# Reading a minibinder interface, mutation by mutation

The target is an IclR-ED domain-containing protein: MTASLEHRRDAIGVPVYFGVYRGGEIHLVAVSDTPYAPAVGEWADFRATGHAHAVGQCLLGGLGAADLHDHLDRHPVRALTPYSVRNRRALLERLAARGRGEPVVERQEYALDTVCAAIAVPPPAGADAAAMAISLPLDQAERLLPAIGRLRSGRGGPFGSTTFADRLPGT

The starting minibinder has 74 residues: SFRLPEPLPDEEQVQVFFAMFFTMFPPGHPGFGKDFEDFLEDSDLPEDIKEKVRKEFKKMMEEEFGDEAEKYEN

A model of the two together, with the target as the first chain:
């Protein structure tokens, strides 16, 4: 047992984002990046643009229909780039087509020359849902699915996903 | 480096750190404790929050690994 686990030291050197759904809104609550793989620059309209970014599409895809329509009434779908979903109907079709547990992938929908992927994760106390996401430059898009796959495999923590949530500190 | 774009209550800062750490760093290898310390030291968390995180990590490792917890903390 001694040798096989010693070699898992290196995390993927890509920006990682943690978003939550809380109080009917999308929040970006944590970011991890490096000088060699900096996070996407501006998140000024993060709450209003969930239809365009991987975190938002992941979180919105978990809402019931009434809650989703309520969210989109408050935050209309408007294209940010030529590649964004253009209206509510297109977004709803996108969300309905994704299988449960499949990563969300968006290519240049939030920012040009960027691709992102997101997966659902157990939410912290006080949040209704959570998602982890990564971003890559468009010219590295072939790395996206392998990278999100590694993030998925580490998702449960040392104690498993249900045990992990029960053992997190406090409220 | 790990950073928090929005202000959070202390306990939520701890919870989000661990949620991200355990998602990014698969457990079950001798270097896990070094991964933890490196990720924590490279964060923008206040020092008093970092200390709370360290104390909680130690408790978690002792509860899960008992006599072998030291193996993963180094």
């Amino acid at each position: 047992m001694t040798a096989s686990l010693e070699h898992r030291r290196d995390a993927i050197g890509v920006p990682v984002y943690f978003g939550v759904y809380r109080g009917g809104e999308i929040h970006l609550v944590a970011v991890s990046d490096t000088p060699y793989a900096p996070a996407v620059g501006e998140w000024a309209d993060f709450r209003a643009t969930g239809h365009a970014h991987a975190v938002g599409q992941c979180l919105l895809g978990g809402l019931g229909a009434a809650d989703l329509h309520d969210h989109l009434d408050r935050h209309p779908v408007r294209a940010l780039t030529p590649y964004s979903v253009r209206n509510r109907r297109a977004l709803l079709e996108r969300l309905a087509a994704r299988g449960r547990g499949e990563p969300v992938v968006e290519r240049q929908e939030y920012a040009l020359d960027t691709v992102c992927a997101a997966i659902a994760v157990p939410p912290p106390a006080g949040a209704d849902a959570a998602a982890m996401a990564i971003s890559l430059p468009l010219d590295q898009a072939e790395r996206l699915l392998p990278a999100i796959g590694r993030l998925r495999s580490g998702r449960g923590g040392p104690f498993g996903s249900t045990t992990f949530a029960d053992r997190l500190p406090g409220t | 480096s790990f950073r928090l774009p929005e202000p959070l209550p202390d306990e939520e800062q701890v919870q989000v750190f661990f949620a991200m750490f355990f998602t990014m760093f698969p457990p079950g290898h001798p270097g896990f404790g070094k991964d933890f310390e490196d990720f924590l030291e490279d964060s923008d968390l206040p020092e008093d929050i970092k200390e709370k995180v360290r104390k909680e990590f130690k408790k978690m490792m002792e509860e899960e690994f008992g006599d072998e917890a030291e193996k993963y903390e180094n």

The site spans target strands, including Val16, Phe18 and His27 through Asp33, and loops around Pro124 and Pro158. The binder meets it with a short strand, a loop and helices. All structures and binding effects here are computed estimates that experiments would have to confirm.

Each trial mutates the running best, initially the starting binder.

## The helices and their connecting loop

Problem 1. Binder Gly28, in a loop, has no steady target contact, while Met60, in helix 3, grazes target Arg167, Leu168 and Pro169. Does predicted binding rise after Gly28→Val/Met60→Ile?

Solution. Yes, it rises, and both mutations carry forward. Val28 rests against target Pro158, and Ile60 against target Arg167. Binder Met24 also gains contacts with target Ile12 and Arg150. Added packing may explain the gain, though neither mutation can claim it alone.

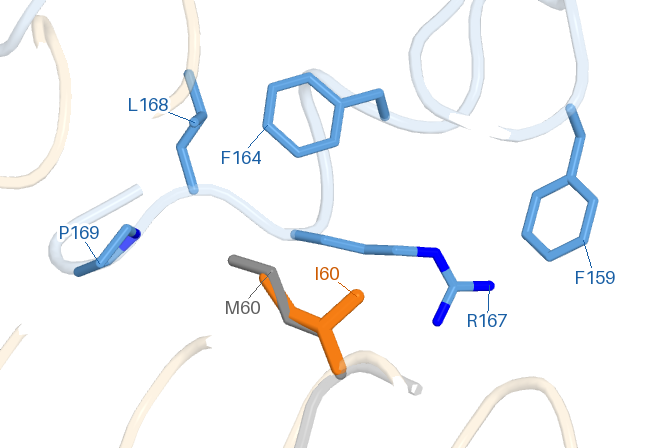
Met60→Ile near target Phe159, Phe164 and Arg167, with the old side chain gray, the new one orange and target residues blue. Here and below, any dashes link polar atoms that lie close in one sampled model; some don't hold up in repeat predictions, and the text doesn't count them.

Problem 2. Binder Asp38, in helix 2, has no lasting target contact. Does Asp38→Gly leave binding better or worse?

Solution. Neither; predicted binding looks about equal, and the running best stays. Glycine finds no partner either, suggesting that this side chain contributes little.

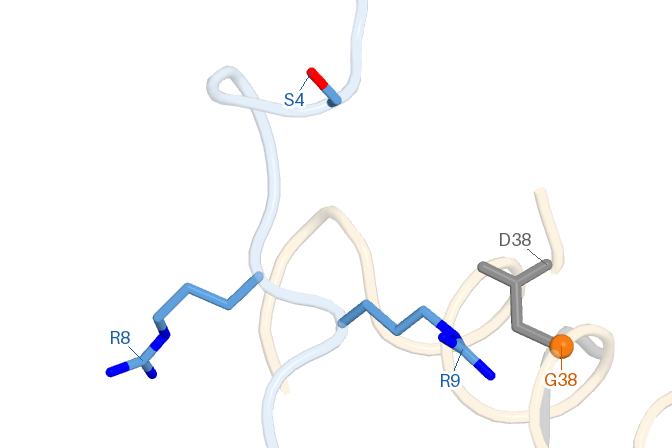
Asp38→Gly, shown with target Ser4, Arg8 and Arg9.

Problem 3. Binder Gln15, in helix 1, touches target Pro124 and Leu168 and hydrogen-bonds to the target backbone at Ala125 and Pro169. Gly33, in helix 2, has no steady partner. Can I order Gln15→Leu/Gly33→Glu without worrying about losing binding?

Solution. No, predicted binding drops sharply. Leu15 lies against target Pro124, Phe164 and Leu168 but cannot make glutamine's hydrogen bonds, a plausible cause. Glu33 makes no steady contact, yet could share the blame.

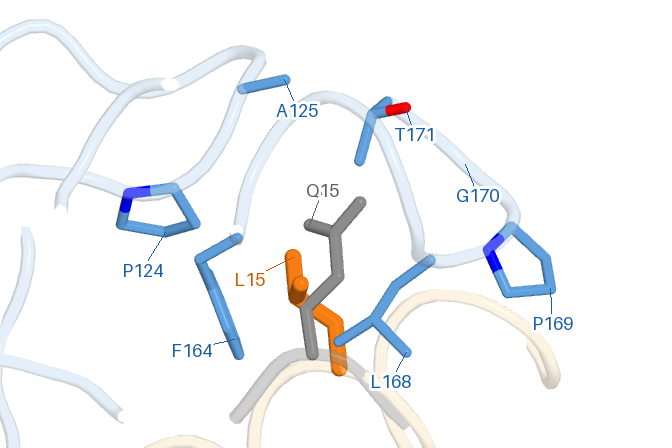
Gln15→Leu near target Pro124, Ala125, Leu168 and Pro169.

## The strand pairing and neighbouring surface

Problem 4. Binder Ser1 pairs backbones with target Asp33, while binder Asp38 has no firm contact. Would Ser1→Val/Asp38→Ile count as affinity-maturing?

Solution. No, it erodes predicted affinity. Val1 keeps the backbone bond and Ile38 stays unengaged, while binder Met24 loses its packing against target Ile12. Contacts at the mutated positions don't explain the decline.

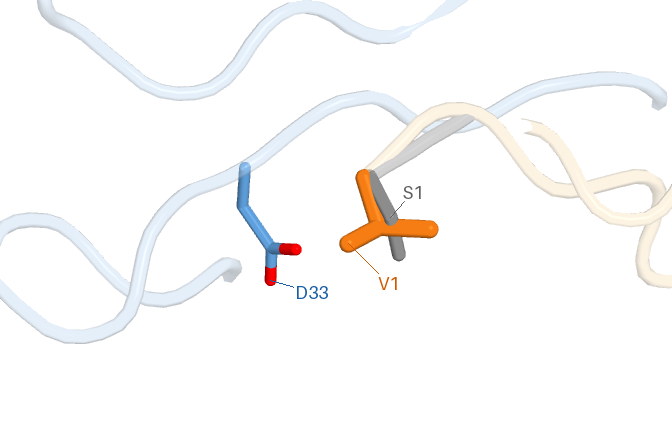
Ser1→Val beside target Asp33.

Problem 5. Binder Arg3 pairs with and leans on target Val31, and forms a salt bridge with target Asp33. Met24, in helix 1, nestles against target Ile12, Val16 and Ser32. Would Arg3→Tyr/Met24→Tyr outcompete the running best?

Solution. No, it is predicted to lose badly, and its placement is too uncertain to read contacts from. Removing arginine's charge could hurt, as could forcing a rigid ring into flexible methionine's space.

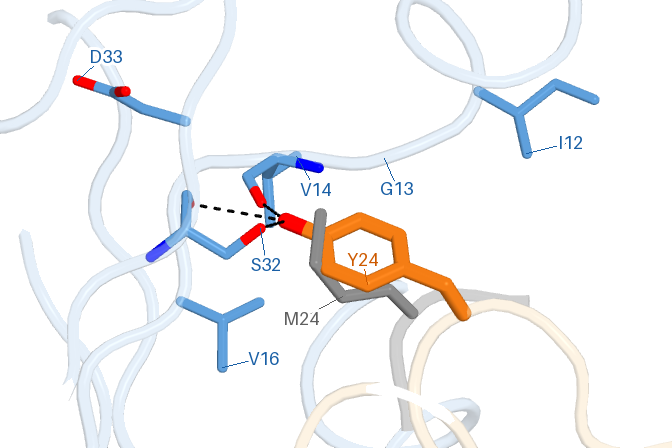
Met24→Tyr, shown with target Ile12, Val16 and Ser32.

Problem 6. Binder Pro5, just beyond the strand, sits against target Val29 and Ala30. Does binding rise after Pro5→Thr?

Solution. Yes, modelled binding rises, and Thr5 joins the running best. It hydrogen-bonds to the target backbone at Leu28, Val29 and Ala30, pairs backbones with Val29 and touches Val31. Threonine offers a hydroxyl and a backbone NH, both absent in proline, which probably outweigh the contacts lost elsewhere.

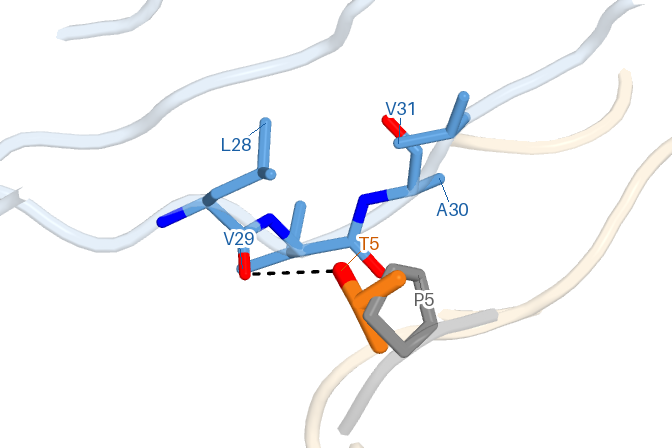
Pro5→Thr alongside target Leu28 through Val31.

Problem 7. Binder Leu4, in the strand, now only brushes target Val29 and Ala30. Is binding better or worse with Leu4→Val?

Solution. Neither; computed binding is about level, so Leu4 stays. Valine makes the same glancing contact, suggesting there is little packing to lose.

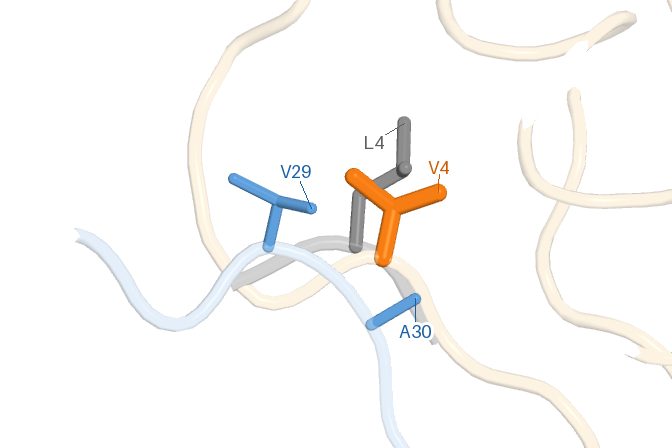
Leu4→Val near target Val29 and Ala30.

## Helix 1 and the loop beyond

Problem 8. Binder Phe18 now lacks a steady contact, and loop residue Pro26 touches target Asp10. Can I order Phe18→Leu/Pro26→Gly without risking binding?

Solution. Yes, binding is expected to improve, and both mutations carry forward. Leu18 remains unengaged and Gly26 skims target Gly154. The binder shifts, bringing its Thr23 against target Arg155 and taking its Met24 off target Ile12. A more flexible loop may let the helix settle better, but neither mutation is tested alone.

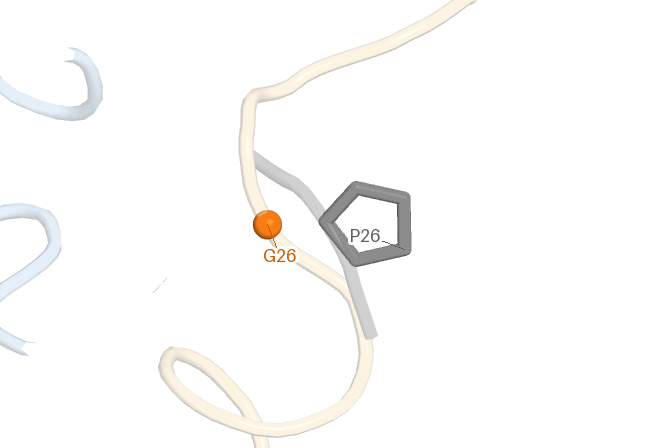
Pro26→Gly with the old binder overlaid on the new pose and no target residue close enough to draw.

Problem 9. Binder Gln15 touches target Pro124 and hydrogen-bonds to the backbone of target Ala125. Would Gln15→Val mature affinity?

Solution. No, predicted affinity falls. Val15 contacts target Pro124, Leu168 and Pro169, but the hydrogen bond disappears, along with some neighbouring packing. As with leucine, nonpolar contact seems a poor replacement for glutamine's amide.

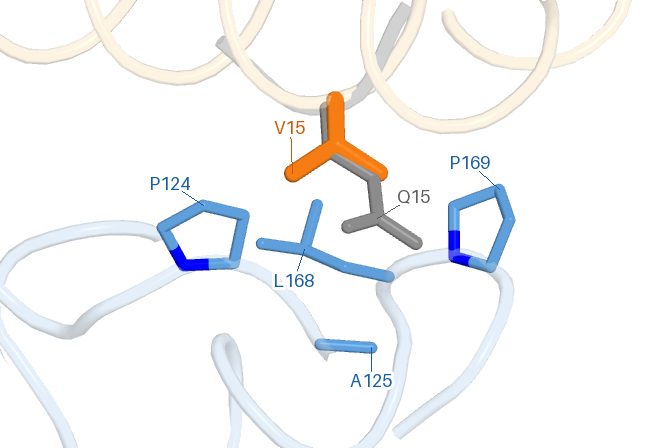
Gln15→Val among target Pro124, Ala125, Leu168 and Pro169.

## Along the target's strand

Problem 10. Binder Phe2 lies against target Ala30. Would the Phe2→Val variant outcompete the running best?

Solution. No, it is predicted to lose by a wide margin. Val2 scarcely reaches target Val31 and Ser32, the pose moves, and binder Thr5 loses contacts with target Ala30 and Val31. The large ring plausibly holds the strand in position.

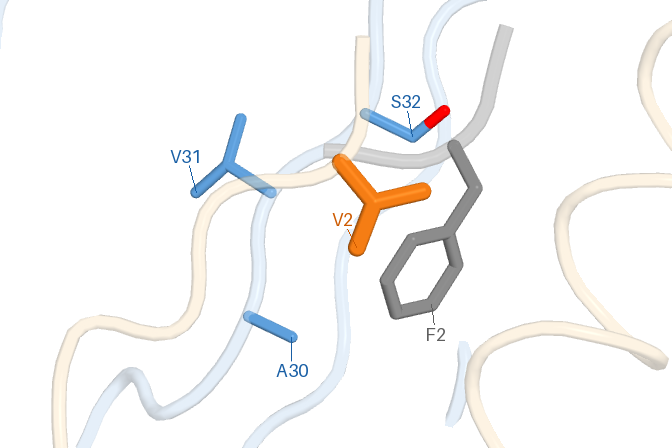
Phe2→Val beside target Ala30, Val31 and Ser32.

Problem 11. Binder Thr5 hydrogen-bonds along the target backbone from Leu28 to Ala30 and touches Val31. Does binding rise after Thr5→Tyr?

Solution. No, computed binding falls. Tyr5 keeps the backbone pairing and contacts target Val29 and Val31, but loses threonine's side-chain hydrogen bonds. The binder shifts, breaking its Glu12 salt bridge to target Arg22. Tyrosine's hydroxyl probably sits too far out to substitute.

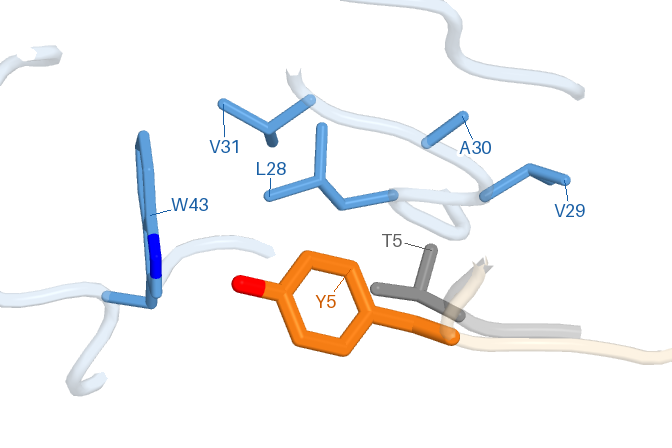
Thr5→Tyr near target Leu28 through Val31 and Trp43, with the old binder overlaid on the new pose.

## The loop facing target His27

Problem 12. Binder Glu6 touches target His27 and Val29, hydrogen-bonds to that histidine and forms a salt bridge with target Arg47. Does Glu6→Gln bind better or worse?

Solution. Neither; the predictions are about equal, and Glu6 stays. Gln6 keeps the other contacts and trades the salt bridge for a hydrogen bond to target Leu28's backbone. The charge appears dispensable.

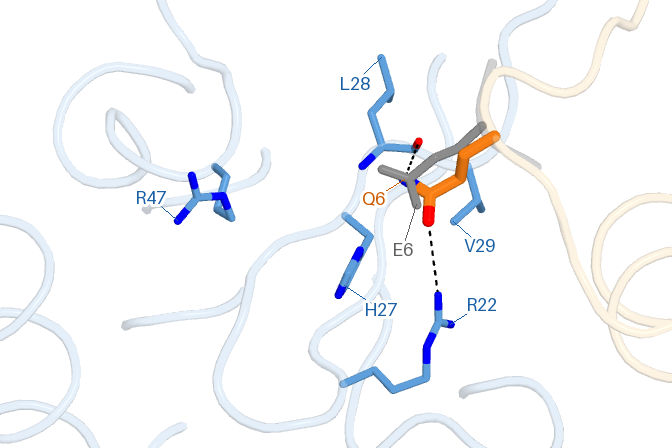
Glu6→Gln near target His27, Leu28, Val29 and Arg47.

Problem 13. Binder Glu6 still engages target His27, Val29 and Arg47, while terminal Asn74 has no stable partner. Can I order Glu6→Val/Asn74→Gln without sacrificing binding?

Solution. Yes, predicted binding holds steady, leaving the running best unchanged. Val6 touches only target Val29, and Gln74 stays unengaged. Polar contacts here may earn little because water competes for them.

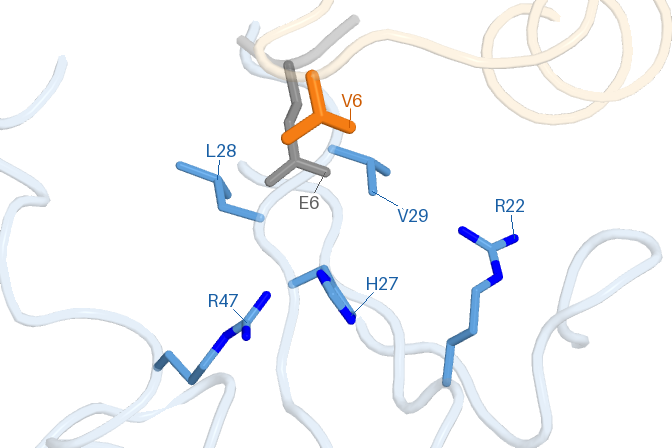
Glu6→Val near target His27, Val29 and Arg47.

Problem 14. Binder Glu6 has those same partners, and Tyr72, in the tail, has no steady ones. Would Glu6→Gly/Tyr72→Ile be affinity-maturing?

Solution. No, modelled affinity stays flat, and neither mutation is kept. Gly6 merely brushes target Leu28 and Val29, and Ile72 gains no contact. Even removing the side chain at position 6 seems tolerable.

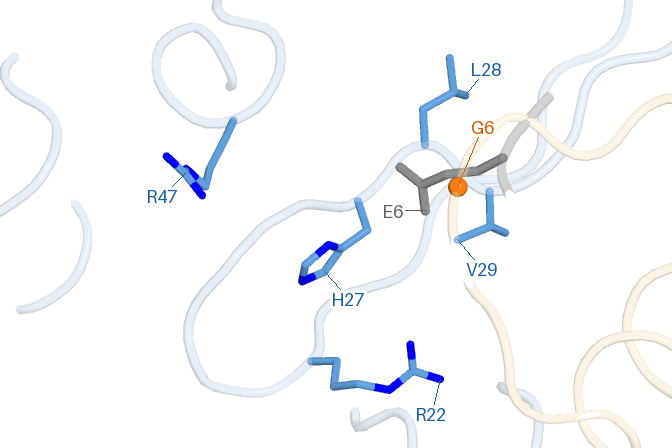
Glu6→Gly near target His27, Leu28 and Val29.

## The strand and helix 3

Problem 15. Binder Leu4 grazes target Val29 and Ala30, while Glu64, in helix 3, rests on target Pro158. Would Leu4→Phe/Glu64→Leu outcompete the running best?

Solution. Plausibly not; they are predicted to be evenly matched, so the running best stands. Phe4 meets target Ala30 and Leu64 contacts target Pro158 and Phe159, but binder Thr5 loses its packing with target Val31. The changes may cancel out.

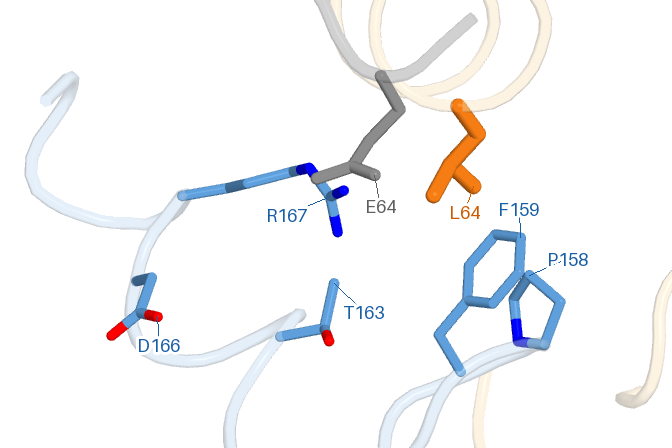
Glu64→Leu near target Pro158, Phe159 and Arg167.

## What this target wants

The overall best carries Pro5→Thr/Phe18→Leu/Pro26→Gly/Gly28→Val/Met60→Ile. Its interface is confidently modelled, and it is predicted to bind far better than the start.

Its sequence is: SFRLTEPLPDEEQVQVFLAMFFTMFGPVHPGFGKDFEDFLEDSDLPEDIKEKVRKEFKKIMEEEFGDEAEKYEN

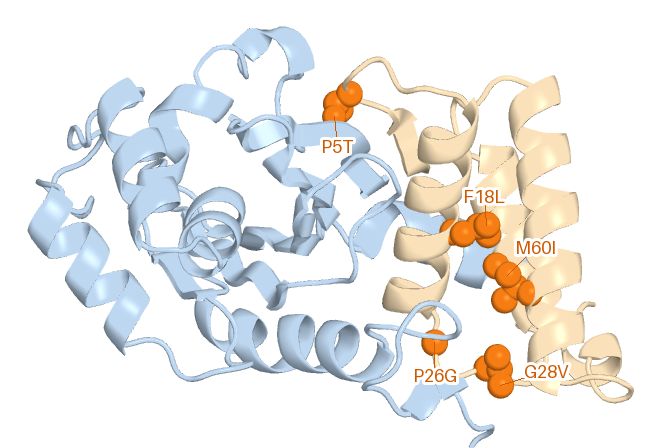
The final complex, with the target pale blue, the binder pale orange and side chains that differ from the start as orange spheres.

The predictions favor a binder that pairs backbones along target Val29 to Asp33, with a large aromatic at position 2 and threonine's short hydrogen-bonding side chain at 5. In helix 1, they favor an amide at 15 to reach the backbone of target Ala125. The best model also has binder Arg3 and Glu12 forming salt bridges, and binder Val16, Ala19, Met20, Thr23 and Met24 covering the nonpolar patch around target Val16, Phe18 and Met132.

Binder Val28 with Ile60, and Leu18 with Gly26, are supported only as pairs. Positions 4 and 6 tolerate varied side chains without predicted gain. The predictions argue against shrinking Phe2, placing proline or tyrosine at 5, making position 15 nonpolar, or introducing Arg3→Tyr/Met24→Tyr or Ser1→Val/Asp38→Ile.